# Side-chain swaps in a nanobody modelled against a SegE-like GIY-YIG domain protein

Target, a putative endonuclease SegE-like GIY-YIG domain-containing protein from Gammaproteobacteria: MEAWQYNEDWSEEELTNGSYVGFVYLFQFEDNTSYIGSKQMYKRVKDIKKLKDSSIENGWREYSSSSKIVNSKIQEGLNYTRTILWAFPTMKETLFVETALIINEGLKTGNLNLAVMHKARLPSGKDAVRIRGILQSLYEILN

Starting nanobody: DVQLQASGGGSVQAGGSLRLSCVASQNIFDNAYSGWYRQVPGSQRERVALIYDDSTAYAGSVEGRFTISRDNAKNSIYLQMNNLKPEDSAVYYCRAITAGAYWGQGTQVTVSS

The predicted pose of the binder on its target:
Amino acid sequence: MEAWQYNEDWSEEELTNGSYVGFVYLFQFEDNTSYIGSKQMYKRVKDIKKLKDSSIENGWREYSSSSKIVNSKIQEGLNYTRTILWAFPTMKETLFVETALIINEGLKTGNLNLAVMHKARLPSGKDAVRIRGILQSLYEILN
Amino acid sequence: DVQLQASGGGSVQAGGSLRLSCVASQNIFDNAYSGWYRQVPGSQRERVALIYDDSTAYAGSVEGRFTISRDNAKNSIYLQMNNLKPEDSAVYYCRAITAGAYWGQGTQVTVSS
Repeated sequence: MEAWQYNEDWSEEELTNGSYVGFVYLFQFEDNTSYIGSKQMYKRVKDIKKLKDSSIENGWREYSSSSKIVNSKIQEGLNYTRTILWAFPTMKETLFVETALIINEGLKTGNLNLAVMHKARLPSGKDAVRIRGILQSLYEILN
Repeated sequence: DVQLQASGGGSVQAGGSLRLSCVASQNIFDNAYSGWYRQVPGSQRERVALIYDDSTAYAGSVEGRFTISRDNAKNSIYLQMNNLKPEDSAVYYCRAITAGAYWGQGTQVTVSS
């Protein structure tokens, strides 16, 4: 399993300092295919306000995706990278941003995402301002 | 670009109080996950207190002694630290998480027995 790479200003130290509970990621394979996903970092912790010293990691360090296609390509031995793109204080935000990225990337040639799997109300007020800014940054990185 | 300026650190005896301040160069705290983190040498920065909207959260070791607050008119957050203990000695950093993630410079808190 290839080690996680981190988008520009991200690092394992930043990811694990108590500020985040979930992240969105990108798999890229040598055959020019790609996949967008997300991962909850701590078992049963969906909001940073509930993160405690006793919270247990949710296997994110070795995580390869729930996608059968992604896992099949890894088992076949294709070279790949896996990159943590952005992390979030709530799983609600994590899943919303994953959905937006899948929509933006999923119509491109070579993307392996098959469906949008999360139902959500649109964020409003302060949440909308913050999430819109994050999406703008991610679109610049991915486009 | 947003800049955060932390201040209010210093030396106090155990049982004393300090108030940390963090001023942002822009109106950012109204829609940010904001907080205070601390670091002792050789350790990772660890969350002490968090505020978002009207909700707050604290590390167990400081609950009941520390209070985080926000003043949007002054573009500031604060950490009132009461009943200080030697184990509270650390460099304290303020933070805002919005579309970007911003750190203030550290301010040293030293508590002597």

The target site included an acidic stretch from Asp9 to Glu14, a loop from Asn17 to Tyr20, a patch around Ile48 and Lys49, Pro89, and a helix bearing Lys126, Asp127 and Arg130. Nanobody numbering is sequential along the chain.

All structures and binding outcomes came from prediction, and none was measured. Each variant was compared with the parent sequence, meaning the best design up to that point.

## The CDRs facing the acidic stretch and the Lys126 helix

The swaps Y33R in CDR1 and Y52F in CDR2 were predicted to be roughly neutral, although the binder took a different pose. Binder Tyr33 had rested against target Ile48, Pro89 and Arg130, whereas arginine reached Trp86, the Asp9 backbone and Glu14, forming a salt bridge with the last. Binder Phe52, lacking a hydroxyl, lost the hydrogen bonds to target Asp127 and Arg130. The parent was kept.

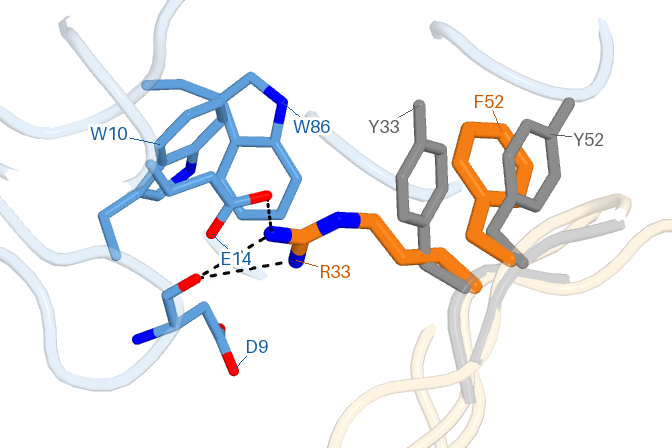
Y33R and Y52F near target Asp9, Trp10, Glu14 and Trp86, with the old binder laid onto the new pose (old side chains gray, new orange, target blue). Dashes in these pictures mark polar contacts in a single prediction; a bond that most other predictions lack is treated as absent in the text.

The variant with D30A in CDR1 and A101L in CDR3 performed far better than the parent in the model, and replaced it. Binder Ala101 had only grazed the target, but leucine lay against target Asp9, Trp10 and Glu14. Binder Ala30 gave up a salt bridge to target Lys126. Burying more nonpolar surface beside the tryptophan plausibly helped, though neither swap was tested alone.

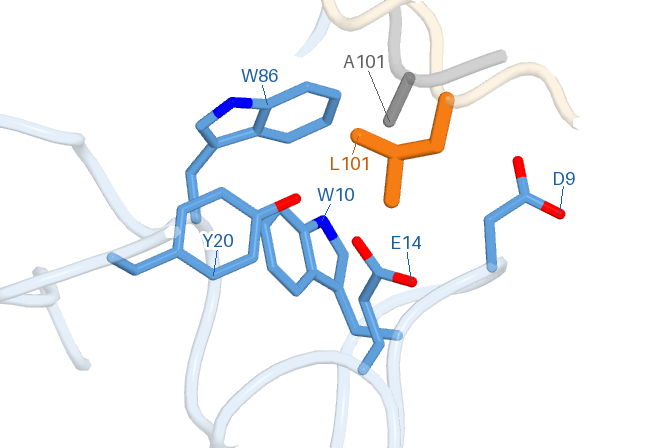
A101L with target Asp9, Trp10, Glu14, Tyr20 and Trp86.

With N31E and Y33V in CDR1, predicted binding was about as before, and the parent stayed. Binder residue 31 kept its contact with target Val129 and added Lys126 and a backbone hydrogen bond to Arg130. Binder Val33 still met target Pro89 and Arg130, suggesting that a small nonpolar group could serve there in this combination.

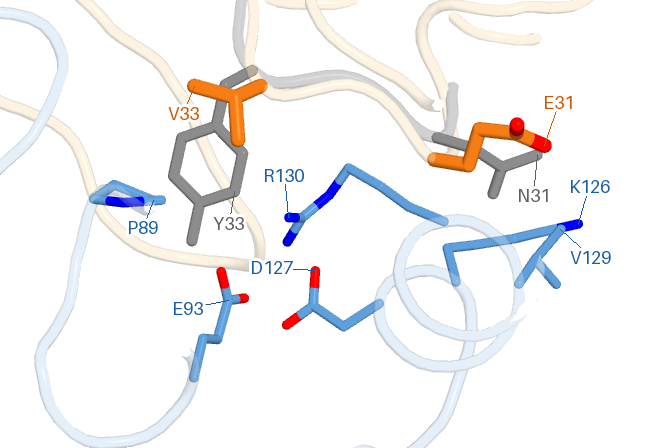
Y33V and N31E with target Pro89, Lys126, Val129 and Arg130.

All told, the CDR3 variant R95N was expected to bind much like the parent and was not retained. The salt bridge from binder Arg95 to target Glu14 vanished, and asparagine only brushed Ser19. Binder Trp103 gained a hydrogen bond and packing with target Glu14, which may have compensated.

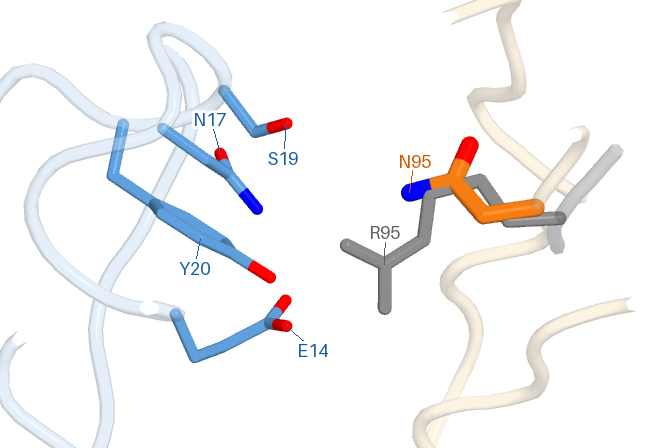
R95N with target Glu14, Asn17, Ser19 and Tyr20.

The binder was next altered by Y33R alone, which greatly loosened its predicted grip. Arginine kept tyrosine's contact with target Pro89 and formed a salt bridge with Glu93, but it put a positive charge beside target Arg130, where the ring had packed. Repulsion probably contributed to the loss, and the earlier neutral variant with this swap had bound in another pose.

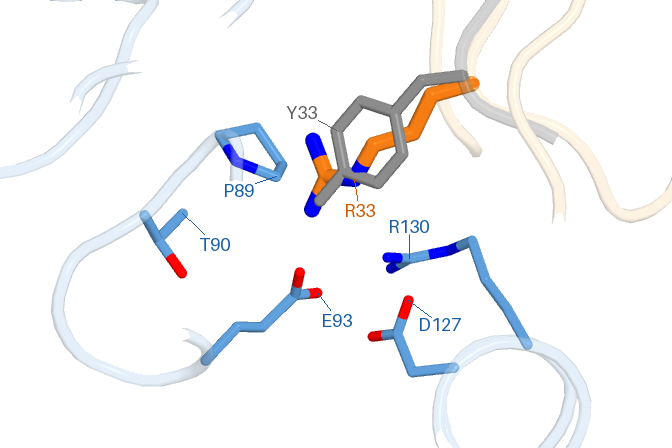
Y33R with target Pro89, Glu93, Asp127 and Arg130.

## The central surface around Tyr20 and Pro89

The CDR3 swap I97V was probably a neutral change in the model and was not kept. Binder Ile97 had leaned on target Tyr20, while valine, one carbon shorter, made only glancing contact with Tyr20, Trp86 and Arg130. Close packing here appeared to contribute little.

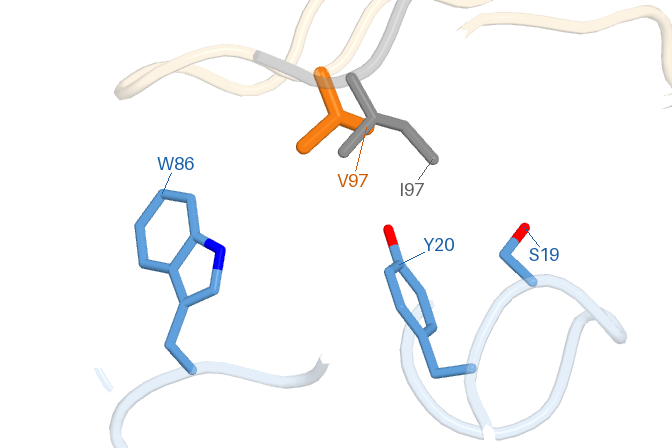
I97V with target Ser19, Tyr20 and Trp86.

The variant combining Y33F, Y52R and the CDR3 swap A99D was predicted to perform far worse than the parent. It could not be placed reliably, so its contacts were unknown. In the parent, binder Tyr52 had met target Asp47 and Ile48, and binder Ala99 had sat against target Gly133 and Ile134. Charges may have suited these partly nonpolar spots poorly, but no single swap could be blamed.

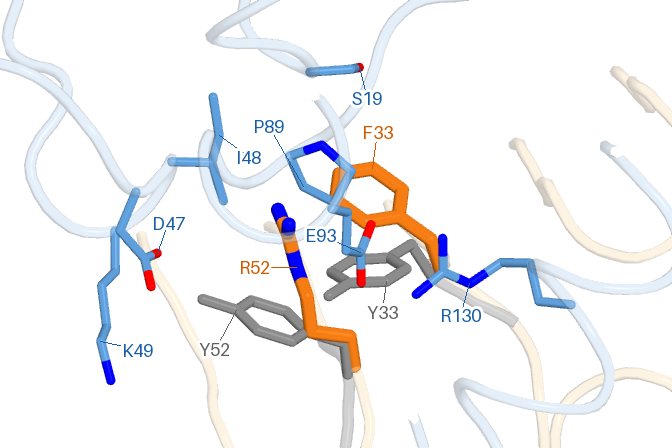
Y52R and Y33F laid onto the parent's pose, near target Asp47, Ile48, Pro89 and Arg130.

With Y33F and the CDR3 swap T98I in place, the binder was expected to hold the target more loosely. Binder Phe33 added target Ser19 and Tyr20 to the tyrosine's contacts, and binder Ile98 settled against target Arg130, which threonine had hardly reached. However, binder Ala99 lost target Ile134 and binder Leu101 lost target Asp9, so the local gains may have come at the expense of CDR3's fit.

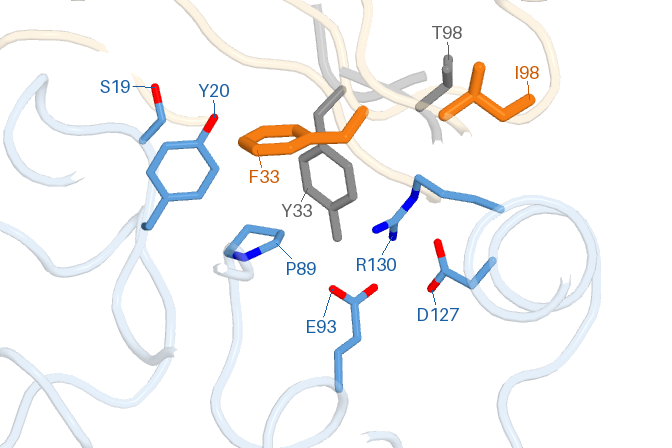
Y33F and T98I with target Ser19, Tyr20, Pro89 and Arg130.

Taken together, Y52G, I97T and L101F gave far weaker predicted binding. Binder Gly52 lost tyrosine's contacts with target Asp47 and Ile48, and binder Thr97 no longer packed against target Tyr20. Binder Phe101 kept all of leucine's partners. The loss of side-chain bulk at two sites was a possible cause, though the swaps were not separated.

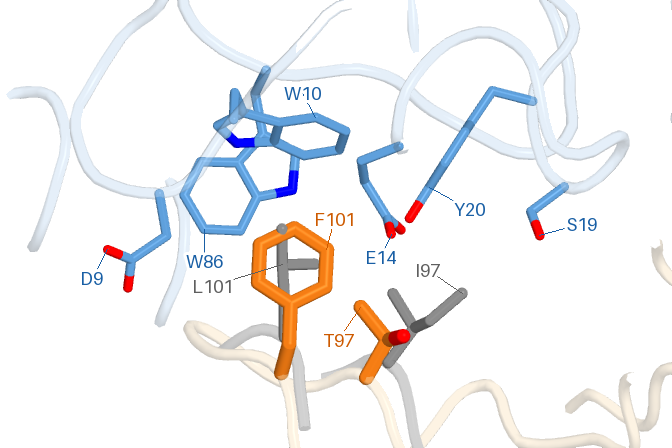
L101F and I97T with target Asp9, Trp10, Glu14 and Tyr20.

## CDR2 and the Lys49 patch

Altering the binder by S55D in CDR2 tightened its predicted grip, and this variant became the parent. Serine had scarcely reached target Lys49, whereas aspartate packed against it and formed a salt bridge. Binder Tyr52 also regained its hydrogen bond to target Arg130. Closer engagement of the lysine probably accounted for the gain.

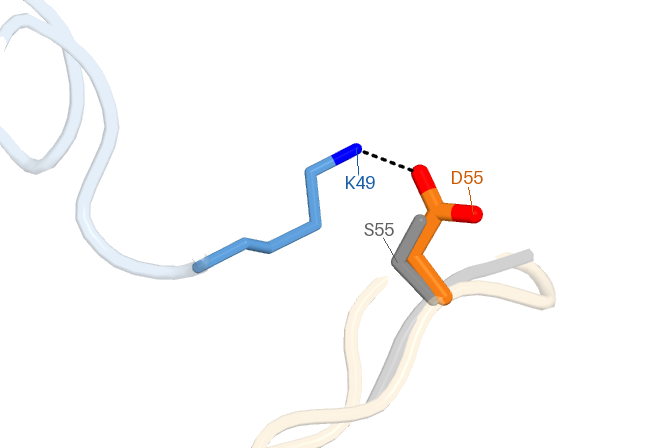
S55D with target Lys49.

The swap Y52I was computed to be about neutral, and the parent stood. Binder Tyr52 had packed against target Lys126 and Asp127 and hydrogen-bonded to Asp127 and Arg130, while isoleucine merely skimmed Ile48. The contacts did not explain why this loss cost so little.

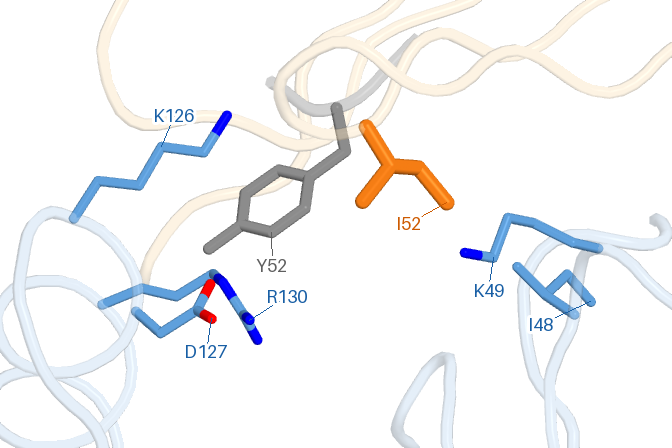
Y52I with target Ile48, Lys126, Asp127 and Arg130.

The variant carrying N31D, D55Y and the CDR2 swap A57V outperformed the parent in the prediction and was carried forward. Binder residue 31 still lay against target Lys126. Binder Tyr55 and Val57 both packed against target Lys49, as their predecessors had, but the salt bridge was gone. Larger side chains may have covered the lysine's hydrocarbon stem better, although no swap was isolated.

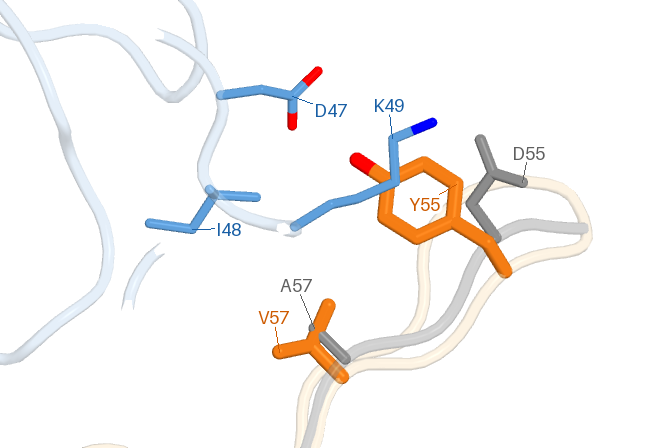
D55Y and A57V with target Asp47, Ile48 and Lys49.

## The Glu14 region and neighbouring contacts

With Y55L, R95Q and L101F installed, modelled binding was weaker. Binder Leu55 and Phe101 kept the previous partners, while binder Gln95 replaced the salt bridge to target Glu14 with a hydrogen bond. Since R95N had been tolerated, the lost charge was not a sufficient explanation.

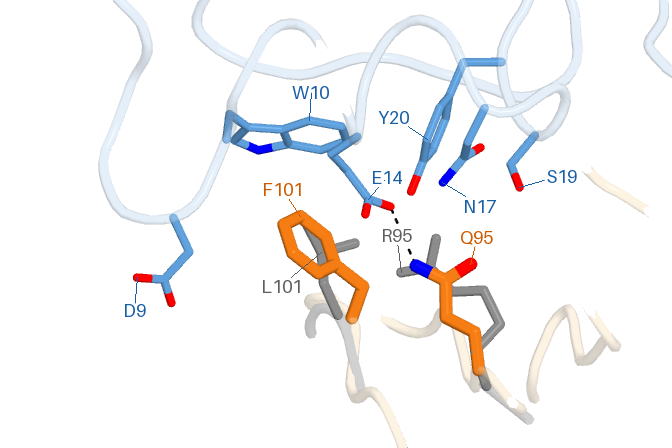
L101F and R95Q with target Asp9, Trp10, Glu14 and Ser19.

Overall, the R95Y variant was predicted to bind far more weakly. Tyrosine exchanged the salt bridge to target Glu14 for a hydrogen bond to Ser19. Binder framework residue Tyr37 lost target Asn17 and Ser19, despite new framework contacts with target Glu13. The rigid ring may have disturbed its neighbours in a way that the smaller asparagine had not.

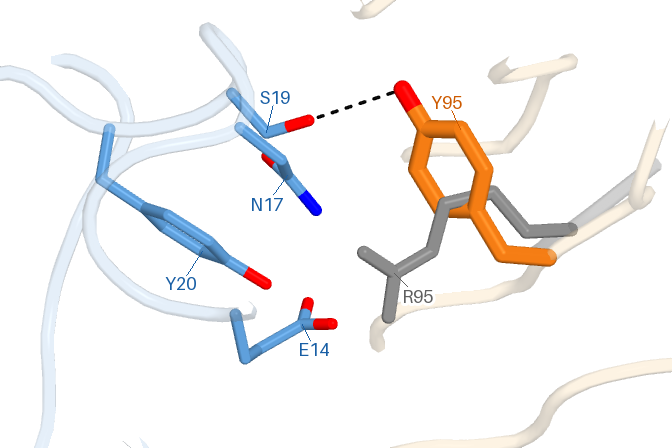
R95Y with target Glu14, Asn17, Ser19 and Tyr20.

The binder was altered by Y33K, Y55L and L101I, and its predicted grip was greatly loosened. No dependable pose emerged to compare with the parent's packing on target Pro89, Lys49 and Trp10. Binder Lys33 may have been repelled by target Arg130, as inferred for Y33R, but the other swaps could also have contributed.

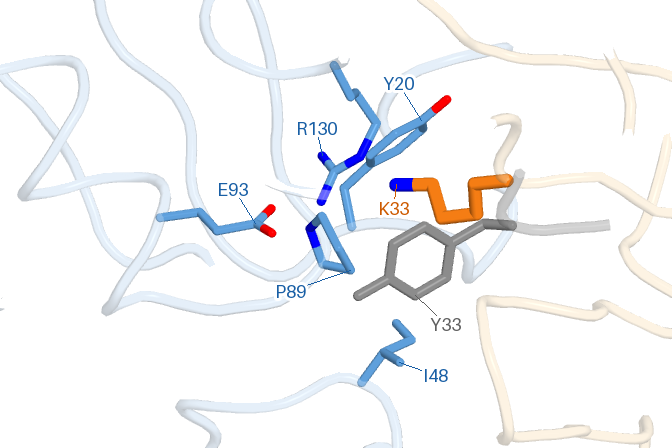
Y33K with target Tyr20, Ile48, Pro89, Glu93 and Arg130.

The pair Y52F and I97W probably made a worse binder, according to the model. Binder Phe52 lost the hydrogen bond to target Asp127 and most of its contact with Lys126. Binder Trp97 kept target Tyr20 and added Ser19. Because Y52I had been tolerated, the tryptophan's bulk was a plausible but unconfirmed cause.

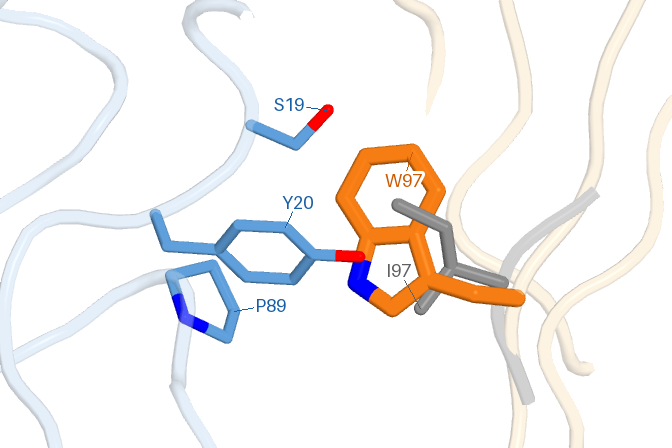
I97W with target Ser19, Tyr20 and Pro89.

## The resulting design and the target's preferences

The best design carried D30A, N31D, S55Y, A57V and A101L relative to the start. It had a confidently modelled interface and was predicted to bind far better than the starting nanobody.

Final sequence: DVQLQASGGGSVQAGGSLRLSCVASQNIFADAYSGWYRQVPGSQRERVALIYDDYTVYAGSVEGRFTISRDNAKNSIYLQMNNLKPEDSAVYYCRAITAGLYWGQGTQVTVSS

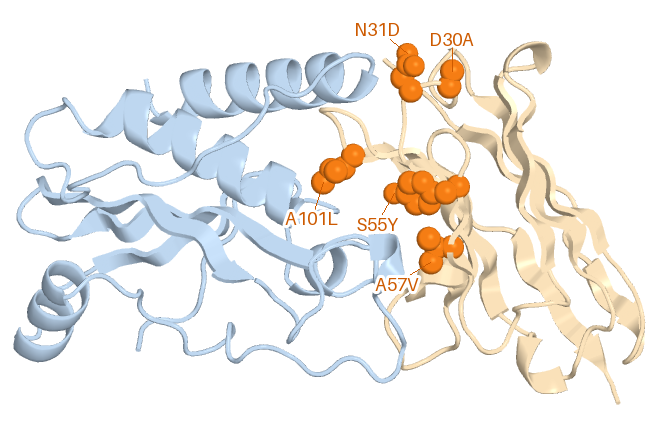
The final complex, with the target pale blue, the binder pale orange and side chains differing from the start as orange spheres.

The predictions favored leucine at binder position 101, against target Asp9, Trp10 and Glu14, introduced together with Ala30. They also favored close contact with target Lys49, through either aspartate at binder position 55 or, better, Tyr55 and Val57 accompanied by Asp31. Binder Tyr33 against target Pro89 and Arg130, and small Ala99 against target Gly133 and Ile134, were never improved upon. The unchanged binder residues Tyr37, Gln44 and Arg47 supplied framework hydrogen bonds, and binder Asp53 paired with target Lys126.

Binder positions 52, 95 and 97 tolerated isoleucine, asparagine and valine, respectively, without predicted gain. The clearest things to avoid were a positive charge at binder position 33 when it faced target Arg130, and tyrosine at binder position 95.